Designing an antibody Fv against a HicA-like toxin

The binder covers a patch of strands, an adjoining loop and a helical flank on its target, the HicA-like toxin of a Pseudomonadota HicAB toxin-antitoxin system. This surface mixes hydrophobic, small polar and charged side chains.

Target sequence: MSAKLRIQSAIETLQQHKTNLCCEEVKSLLQDLGFEVRDGKQGGHKIFVHPGLPSFMSGSFNCGHGKNPEIKPGYIGKIIKVLRQYNDELEAYLEKTA

Starting design: VH: QVQLQESGPGLVKPSETLSLTCTVSGFSDDWSHDHWVRQAPGKGLEWLGVIIHGVYYRYNTPFTSRLTISVDTSKNQFSLKLSSVTAADTAVYYCARNSENVIEHWGQGTLVTVSS VL: EIVLTQSPDFQSVTPKEKVTITCRASQSVRNNVHWYQQKPDQSPKLLIKHADELASGIPSRFSGSGSGTDFTLTINSLEAEDAATYYCQQTYSQTFTFGQGTKLEIK

Structure prediction before any mutation:
Amino acid sequence: MSAKLRIQSAIETLQQHKTNLCCEEVKSLLQDLGFEVRDGKQGGHKIFVHPGLPSFMSGSFNCGHGKNPEIKPGYIGKIIKVLRQYNDELEAYLEKTA
Amino acid sequence: QVQLQESGPGLVKPSETLSLTCTVSGFSDDWSHDHWVRQAPGKGLEWLGVIIHGVYYRYNTPFTSRLTISVDTSKNQFSLKLSSVTAADTAVYYCARNSENVIEHWGQGTLVTVSS
Amino acid sequence: EIVLTQSPDFQSVTPKEKVTITCRASQSVRNNVHWYQQKPDQSPKLLIKHADELASGIPSRFSGSGSGTDFTLTINSLEAEDAATYYCQQTYSQTFTFGQGTKLEIK
């Protein structure tokens, strides 16, 4: 699958689950695109970085409670904005590592 | 909303260490990166460095040997130490914080004068 | 290091005129240029992010354009309160840099 299609598929997945994605699904989606996802100091807080994107510093999202916690409201839109803003750098990264 | 306030001595002697603290209030759990920026009198803005959630940091190249940025999350503070100062380090120092990977929130700035 | 060169360094302008300030990067920064306004004795204020996105609360008379190496801040119909120094900033590289500034005064 081309880099462009991989990014678009990730965006479409995030858009289709407008409300309740599990944090593990979001983490896996970001990792598939080369992001590193780490736990923050607060419970449920996640930080994601991408060493292959020169312009991107980091992003974050928060998770709910329980066995399979869901991402807190509002973060899906912010993650989509990251994927769109840094699309060209991300495409270049994915093409080099394919 | 988010407010930042610099504190520390306004006068530092040459060869000593400049030390400032930035206190953050009205904190959001959104995408925060904590920066120091300075401005010499009558001059432009100069980015010093950033600390990202205690995981990553970047310092501007001329300052890599003299600059330390640190975080005290229990006090909602981050700090600047600049060692071996000279008159060229006289400036207004700003702490600042990102929103969406762009610096948006600035402290009021504090003048630090390096003089004998 | 990526150097940003602004033009002009200084401009005296009449209210209601259109003002254009340029920022040229020494290498491509894609759309990773931001614009700040700084009034005397005040902190910088974000105007434009990512070349052309208006920051929250900023009047629509401000706009930005450009990509790659050439960027423009435009003020359509200048107001007296717009007298300030304007800075571009790049965030493409690991070390951020600012342009040298453009000072606008009202005539």
């Amino acid at each position: 699958m081309s880099a462009k299609l991989r990014i678009q598929s990730a965006i479409e997945t995030l858009q289709q689950h407008k409300t309740n994605l599990c944090c593990e699904e979001v983490k896996s989606l970001l990792q598939d695109l080369g992001f590193e996802v780490r736990d923050g100091k607060q419970g449920g807080h996640k930080i994601f970085v991408h060493p292959g994107l020169p312009s991107f510093m980091s992003g974050s999202f928060n998770c709910g409670h329980g066995k399979n916690p869901e991402i807190k409201p509002g973060y899906i839109g912010k993650i989509i904005k990251v994927l769109r803003q840094y699309n060209d750098e991300l495409e270049a990264y994915l093409e080099k590592t394919a | 909303q988010v407010q930042l306030q610099e504190s520390g001595p306004g006068l530092v002697k040459p060869s000593e260490t400049l030390s400032l603290t930035c206190t953050v209030s009205g904190f959001s759990d959104d995408w925060s990166h904590d920066h120091w920026v300075r401005q010499a009198p009558g001059k432009g803005l100069e980015w010093l460095g950033v600390i990202i959630h205690g995981v990553y940091y970047r310092y501007n190249t001329p300052f890599t040997s003299r600059l330390t940025i640190s975080v005290d999350t229990s006090k909602n503070q981050f700090s600047l130490k600049l060692s071996s100062v000279t008159a060229a380090d006289t400036a207004v120092y700003y702490c600042a914080r990102n929103s969406e990977n762009v610096i948006e929130h600035w402290g009021q700035g504090t003048l630090v004068t390096v003089s004998s | 290091e990526i150097v940003l060169t602004q033009s002009p360094d200084f401009q005296s302008v009449t209210p209601k005129e259109k003002v254009t300030i340029t920022c040229r990067a020494s290498q491509s920064v894609r759309n990773n240029v931001h614009w700040y306004q700084q009034k005397p004795d005040q902190s910088p204020k974000l105007l434009i992010k990512h070349a052309d996105e208006l920051a929250s609360g900023i009047p629509s008379r401000f706009s930005g354009s450009g990509s790659g190496t050439d960027f423009t801040l435009t003020i359509n119909s200048l107001e007296a309160e717009d007298a300030a120094t304007y800075y571009c900033q790049q965030t493409y590289s690991q070390t951020f840099t600012f342009g040298q500034g453009t000072k606008l005064e009202i005539k």

Every structure here is computed, and every binding outcome is inferred from those models rather than measured. Numbering runs sequentially along each chain, without an antibody numbering scheme. Binder residues are marked VH or VL, and unmarked residues are the target's. Each trial edits the running best, initially the starting design, and is compared with it. Edits carry forward only where stated.

Trial 1. Is binding worse or better with E to A at VH position 100 and N to I at VH position 101?

Result: Far worse, by prediction. VH E100 forms a salt bridge with K81, while VH N101 rests against F56 and M57 and hydrogen-bonds to the backbone of M57 and S58. Nonpolar side chains cannot supply those bonds, which may explain the loss, but the variant cannot be placed reliably.

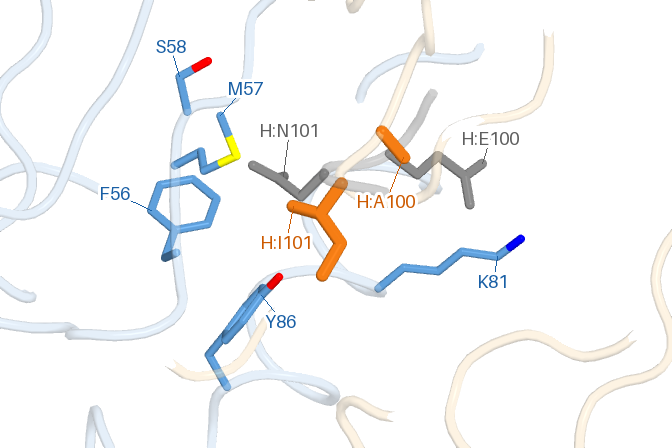
VH E to A at 100 and N to I at 101 are shown near M57, S58 and K81, with old side chains gray, new ones orange and target residues blue. Dashes in these pictures mark polar contacts in a single prediction; the text goes by what most predictions agree on, which may be fewer bonds.

Trial 2. What is the binding outcome of W to D at VH position 31 and Y to I at VH position 56?

Result: A predicted reduction. VH W31 lies against G59 and S60, whereas aspartate only grazes S60. Either residue at VH 56 just brushes R38, so the missing ring is the likelier cause.

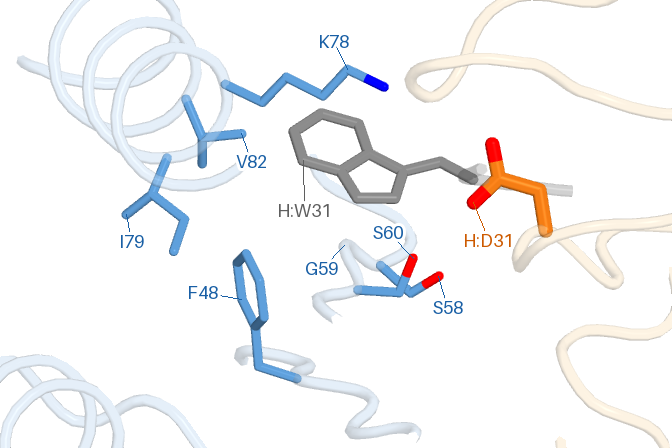
VH W to D at 31 is shown beside G59 and S60.

Trial 3. Do N to I at VH position 98 and E to Q at VL position 53 make the association less stable?

Result: Yes, it is predicted to be less stable. VH N98 hardly reaches M57, and VL E53 forms a salt bridge with K81. Removing that charge may matter, but the variant's placement is too uncertain to tell.

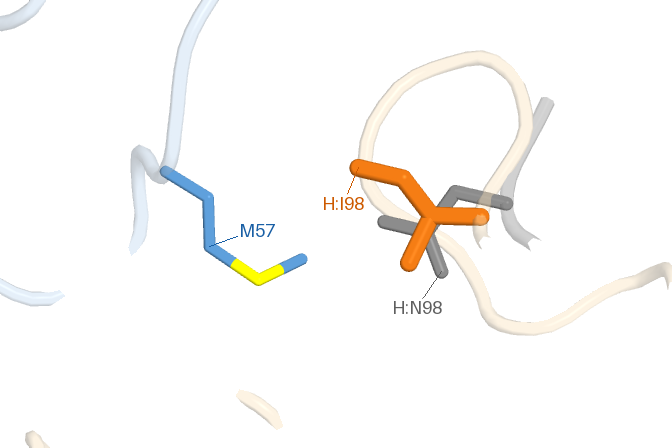
VH N to I at 98 is shown beside M57.

Trial 4. Could I to D at VH position 52 and R to Y at VL position 30 cost the binder some grip?

Result: No, the predicted grip tightens greatly, and both edits enter the running best. VH I52 only skims M57 and S58, while aspartate hydrogen-bonds to S58. VL Y30 lies against D88 and E89, as the arginine does. Elsewhere, VH D29 gains a salt bridge with K78 and VH W31 reaches F48. A polar partner for serine and a broad ring against the helix may both help.

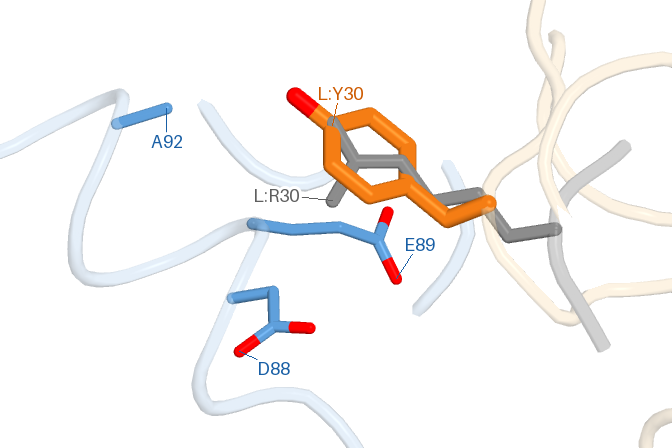
VL R to Y at 30 is shown with D88, E89 and A92.

Trial 5. Do G to N at VH position 54 and N to Y at VL position 32 compromise binding?

Result: Yes, predicted binding is compromised. Unlike the glycine, VH N54 meets I47 and bonds to S58. VL Y32 keeps the asparagine's hydrogen bond to E89 and adds contact with S55. These gains do not explain the decline.

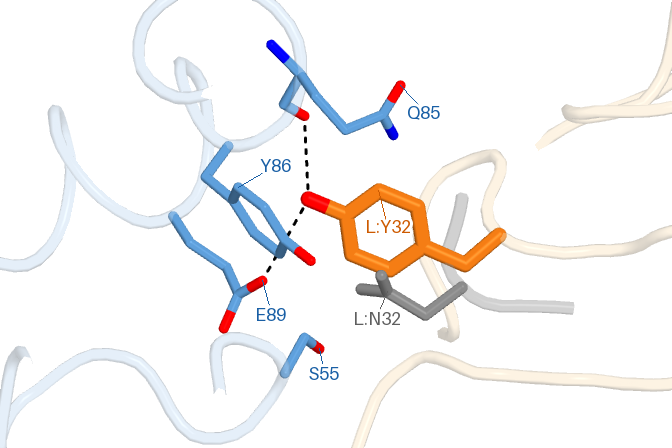
VL N to Y at 32 is shown near S55 and E89.

Trial 6. Is binding worse or better with W to D at VH position 31 and Y to I at VH position 56 on the present running best?

Result: Worse, in the model. VH W31 now contacts F48, G59, S60, K78 and V82, spanning strands and helix. Aspartate keeps the hydrogen bonds to S60 but otherwise rests only on G59. VH I56 also loosens the tyrosine's contact with V49. Lost aromatic surface plausibly matters at both sites.

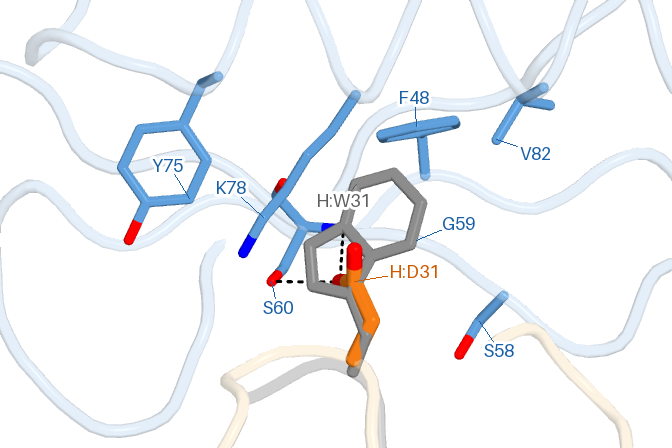
VH W to D at 31 is shown among F48, S60, K78 and V82.

Trial 7. What is the binding outcome of S to Y at VH position 32 and N to Y at VL position 32?

Result: A computed reduction. Neither residue at VH 32 engages the target steadily. VL Y32 retains the E89 bond, adds one to the Q85 backbone and presses against S55, Y86 and E89. Meanwhile VH W31 loses its packing and backbone bond at S60, which may offset those gains.

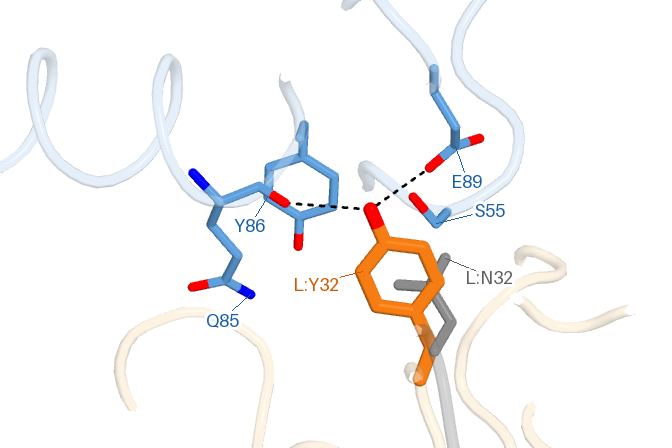
VL N to Y at 32 is shown with S55, Q85, Y86 and E89.

Trial 8. Do H to Q at VH position 53 and N to Y at VL position 32 make the association less stable?

Result: Yes, modelled stability falls. VH H53 has no lasting contact, whereas glutamine bonds to S58, S60 and the G59 backbone. VL Y32 again adds packing, and VH D30 loses its bond to Y75. The contacts offer no clear cause, though the recurring VL tyrosine is a suspect.

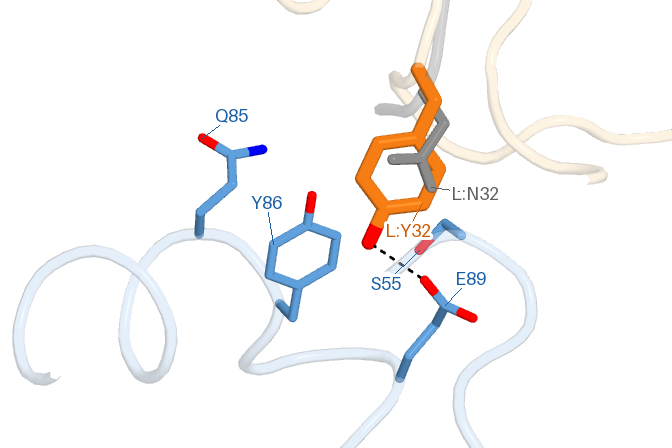
VL N to Y at 32 is shown beside S55, Y86 and E89.

Trial 9. Could N to Y at VL position 32 and Y to L at VL position 92 cost the binder some grip?

Result: Yes, the predicted grip loosens sharply. VL Y92 leans on E89 and shares a backbone-to-backbone hydrogen bond with S55, while leucine scarcely meets S55. VL Y32 contacts the same residues as in trial 8. The ring at VL 92 may hold its loop in place for that backbone bond.

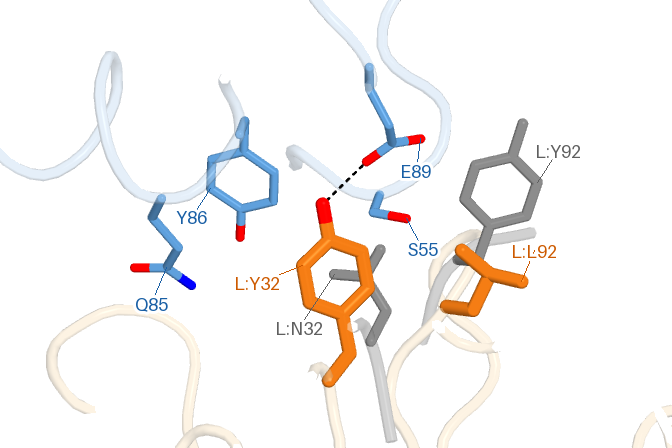
VL N to Y at 32 and Y to L at 92 are shown near S55 and E89.

Trial 10. Do W to D at VH position 31 and H to Y at VH position 33 compromise binding?

Result: Yes, binding is expected to suffer. VH D31 lies along S58, G59 and S60 but lacks the tryptophan's reach to F48, K78 and V82. VH Y33 keeps the histidine's contact with M57 but not its bond to S58, and VH D52 loses its S58 bond too. Either edit could contribute.

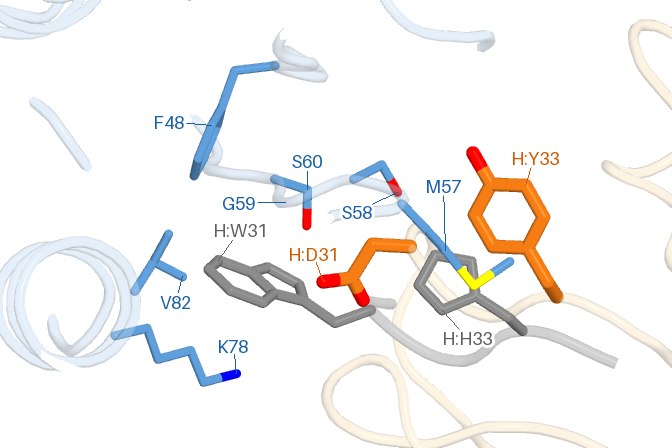
VH W to D at 31 and H to Y at 33 are shown with F48, M57, S58 and S60.

Trial 11. Is binding worse or better with R to V at VH position 58 and Y to L at VL position 92?

Result: Much worse, as computed. VH R58 hydrogen-bonds to the P54 backbone, while the short valine finds no steady partner. VL L92 sits against P54 and S55 but lacks the tyrosine's backbone bond and E89 contact. Nonpolar contact seems a poor substitute for these bonds to the loop.

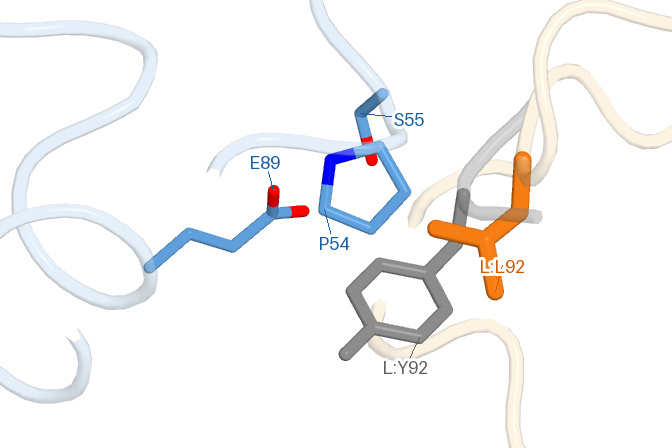
VL Y to L at 92 is shown near P54, S55 and E89.

Trial 12. What is the binding outcome of D to V at VH position 29 and H to T at VL position 50?

Result: A large predicted reduction. Valine gives up the salt bridge from VH D29 to K78, and the smaller threonine only grazes Q85, where VL H50 rests. VH W31 also loses F48 and G59. Both edits plausibly weaken the hold on the helix.

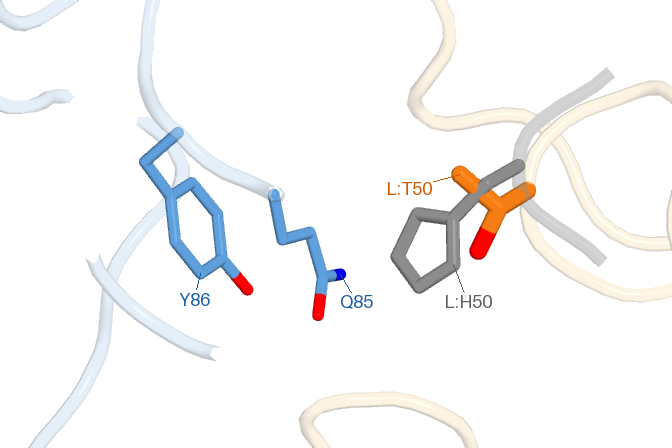
VL H to T at 50 is shown beside Q85 and Y86.

Trial 13. Do Y to R at VL position 30 and T to S at VL position 91 make the association less stable?

Result: Yes, far less stable in the prediction. VL Y30 covers D88 and E89, but arginine meets only E89. VL 91 is marginal to the interface with either side chain, so losing the tyrosine is the likelier cause.

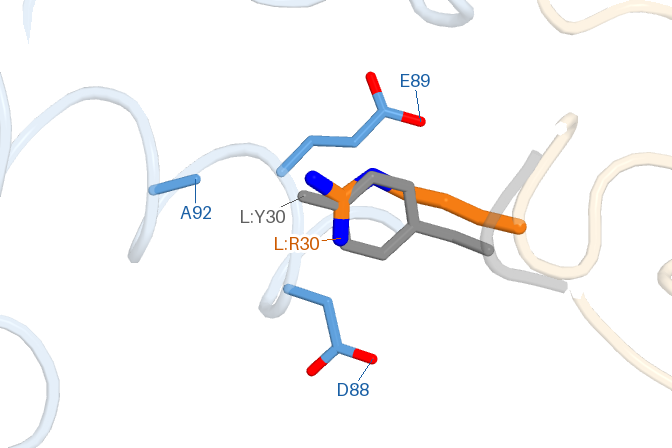
VL Y to R at 30 is shown with D88, E89 and A92.

Trial 14. Could N to L at VH position 98 and Y to N at VL position 30 cost the binder some grip?

Result: Yes, the modelled grip loosens greatly. VH L98 settles against M57, which the asparagine only brushes. However, VL N30 leaves D88 and hardly reaches E89, and the links from VH D29 to K78 and VL N32 to E89 disappear. Asparagine may be too small to replace the ring.

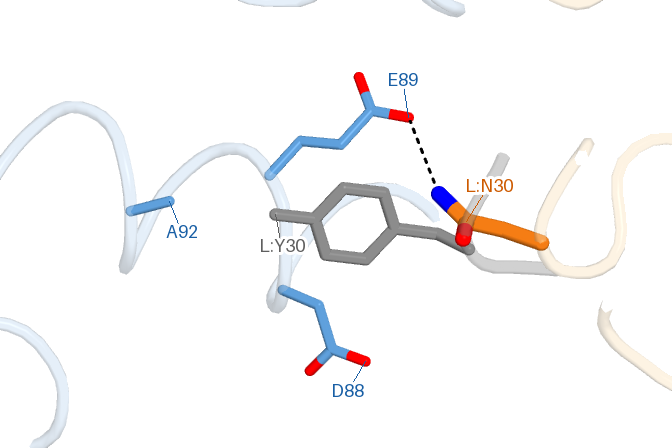
VL Y to N at 30 is shown near D88, E89 and A92.

Trial 15. Do H to Q at VH position 53 and Q to H at VL position 94 compromise binding?

Result: They do not; predicted binding strengthens, and both edits join the running best. Replacing a disengaged histidine, VH Q53 bonds to S58, S60 and the backbone of S58 and G59. VL H94 touches P54 less than the glutamine does. An amide at VH 53, able to donate and accept hydrogen bonds, probably suits this strand, although trial 8 shows that the accompanying edit matters.

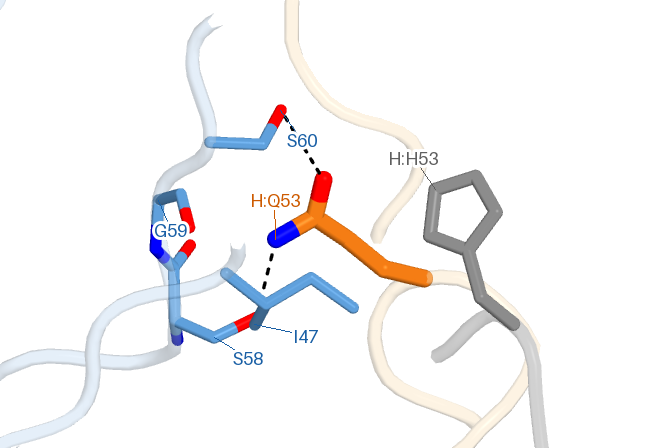
VH H to Q at 53 is shown beside S58, G59 and S60.

Trial 16. Is binding worse or better with W to D at VH position 31 and Y to R at VL position 30?

Result: Far worse, by prediction. VH D31 gains a salt bridge with K78, and VL R30 gains one with D88 while still lying against D88 and E89. Yet the tryptophan's broad packing is gone, and VH D52 loses part of its hold on S58. Matching charges apparently cannot make up for the rings.

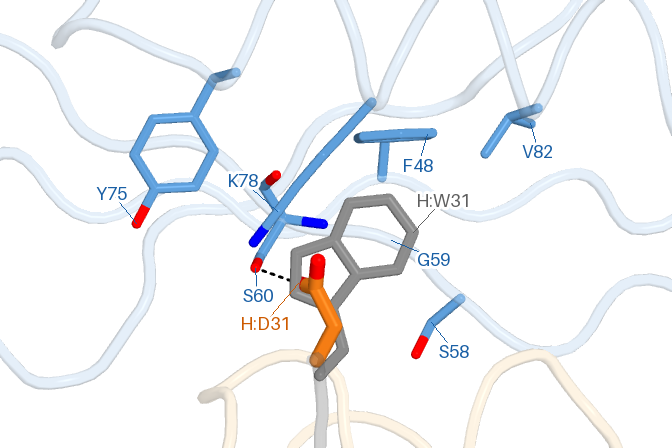
VH W to D at 31 is shown with F48, S60, K78 and V82.

Trial 17. What is the binding outcome of Q to M at VH position 53 and Y to R at VL position 30?

Result: A large computed reduction. Methionine trades the glutamine's hydrogen bonds along S58 to S60 for contact with H45. VL R30, like the tyrosine, meets D88 and E89. The lost bonds may matter, but the arginine also appears in other large declines.

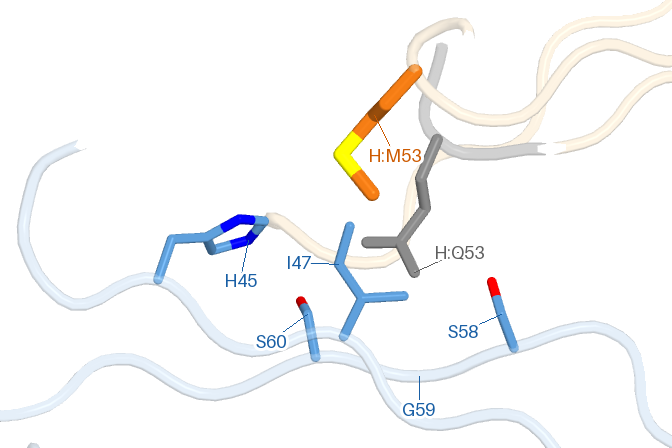
VH Q to M at 53 is shown near H45, S58, G59 and S60.

The overall best is the design from trial 15, predicted to bind far better than the start, with a confidently modelled interface. It carries I to D at VH position 52, H to Q at VH position 53, R to Y at VL position 30 and Q to H at VL position 94.

Final design: VH: QVQLQESGPGLVKPSETLSLTCTVSGFSDDWSHDHWVRQAPGKGLEWLGVIDQGVYYRYNTPFTSRLTISVDTSKNQFSLKLSSVTAADTAVYYCARNSENVIEHWGQGTLVTVSS VL: EIVLTQSPDFQSVTPKEKVTITCRASQSVYNNVHWYQQKPDQSPKLLIKHADELASGIPSRFSGSGSGTDFTLTINSLEAEDAATYYCQQTYSHTFTFGQGTKLEIK

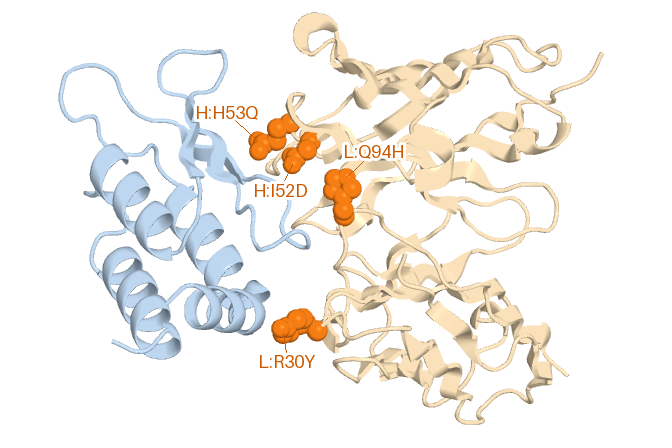
The whole final complex shows the target in pale blue, the binder in pale orange and the side chains that differ from the start as orange spheres.

Because the edits come in pairs, preferences at single positions are inferences. The predictions favor large aromatics at VH 31, where tryptophan spans strands and helix, and at VL 30 and VL 92, where tyrosines cover the region of D88 and E89. Along S58 to S60 they favor the hydrogen-bonding side chains of VH H33, VH D52 and VH Q53. Support comes from VH R58 at the P54 backbone, VH D29 at K78, VH E100 at K81 and VL H50 at Q85, with the hydrophobic VH V50 and VL F96 against M57.

The predictions disfavor exchanging those aromatics for smaller or charged residues, even when a salt bridge results, and replacing the polar partners with nonpolar ones. They also favor keeping the compact asparagine at VL 32 over tyrosine, despite the extra contacts the ring makes.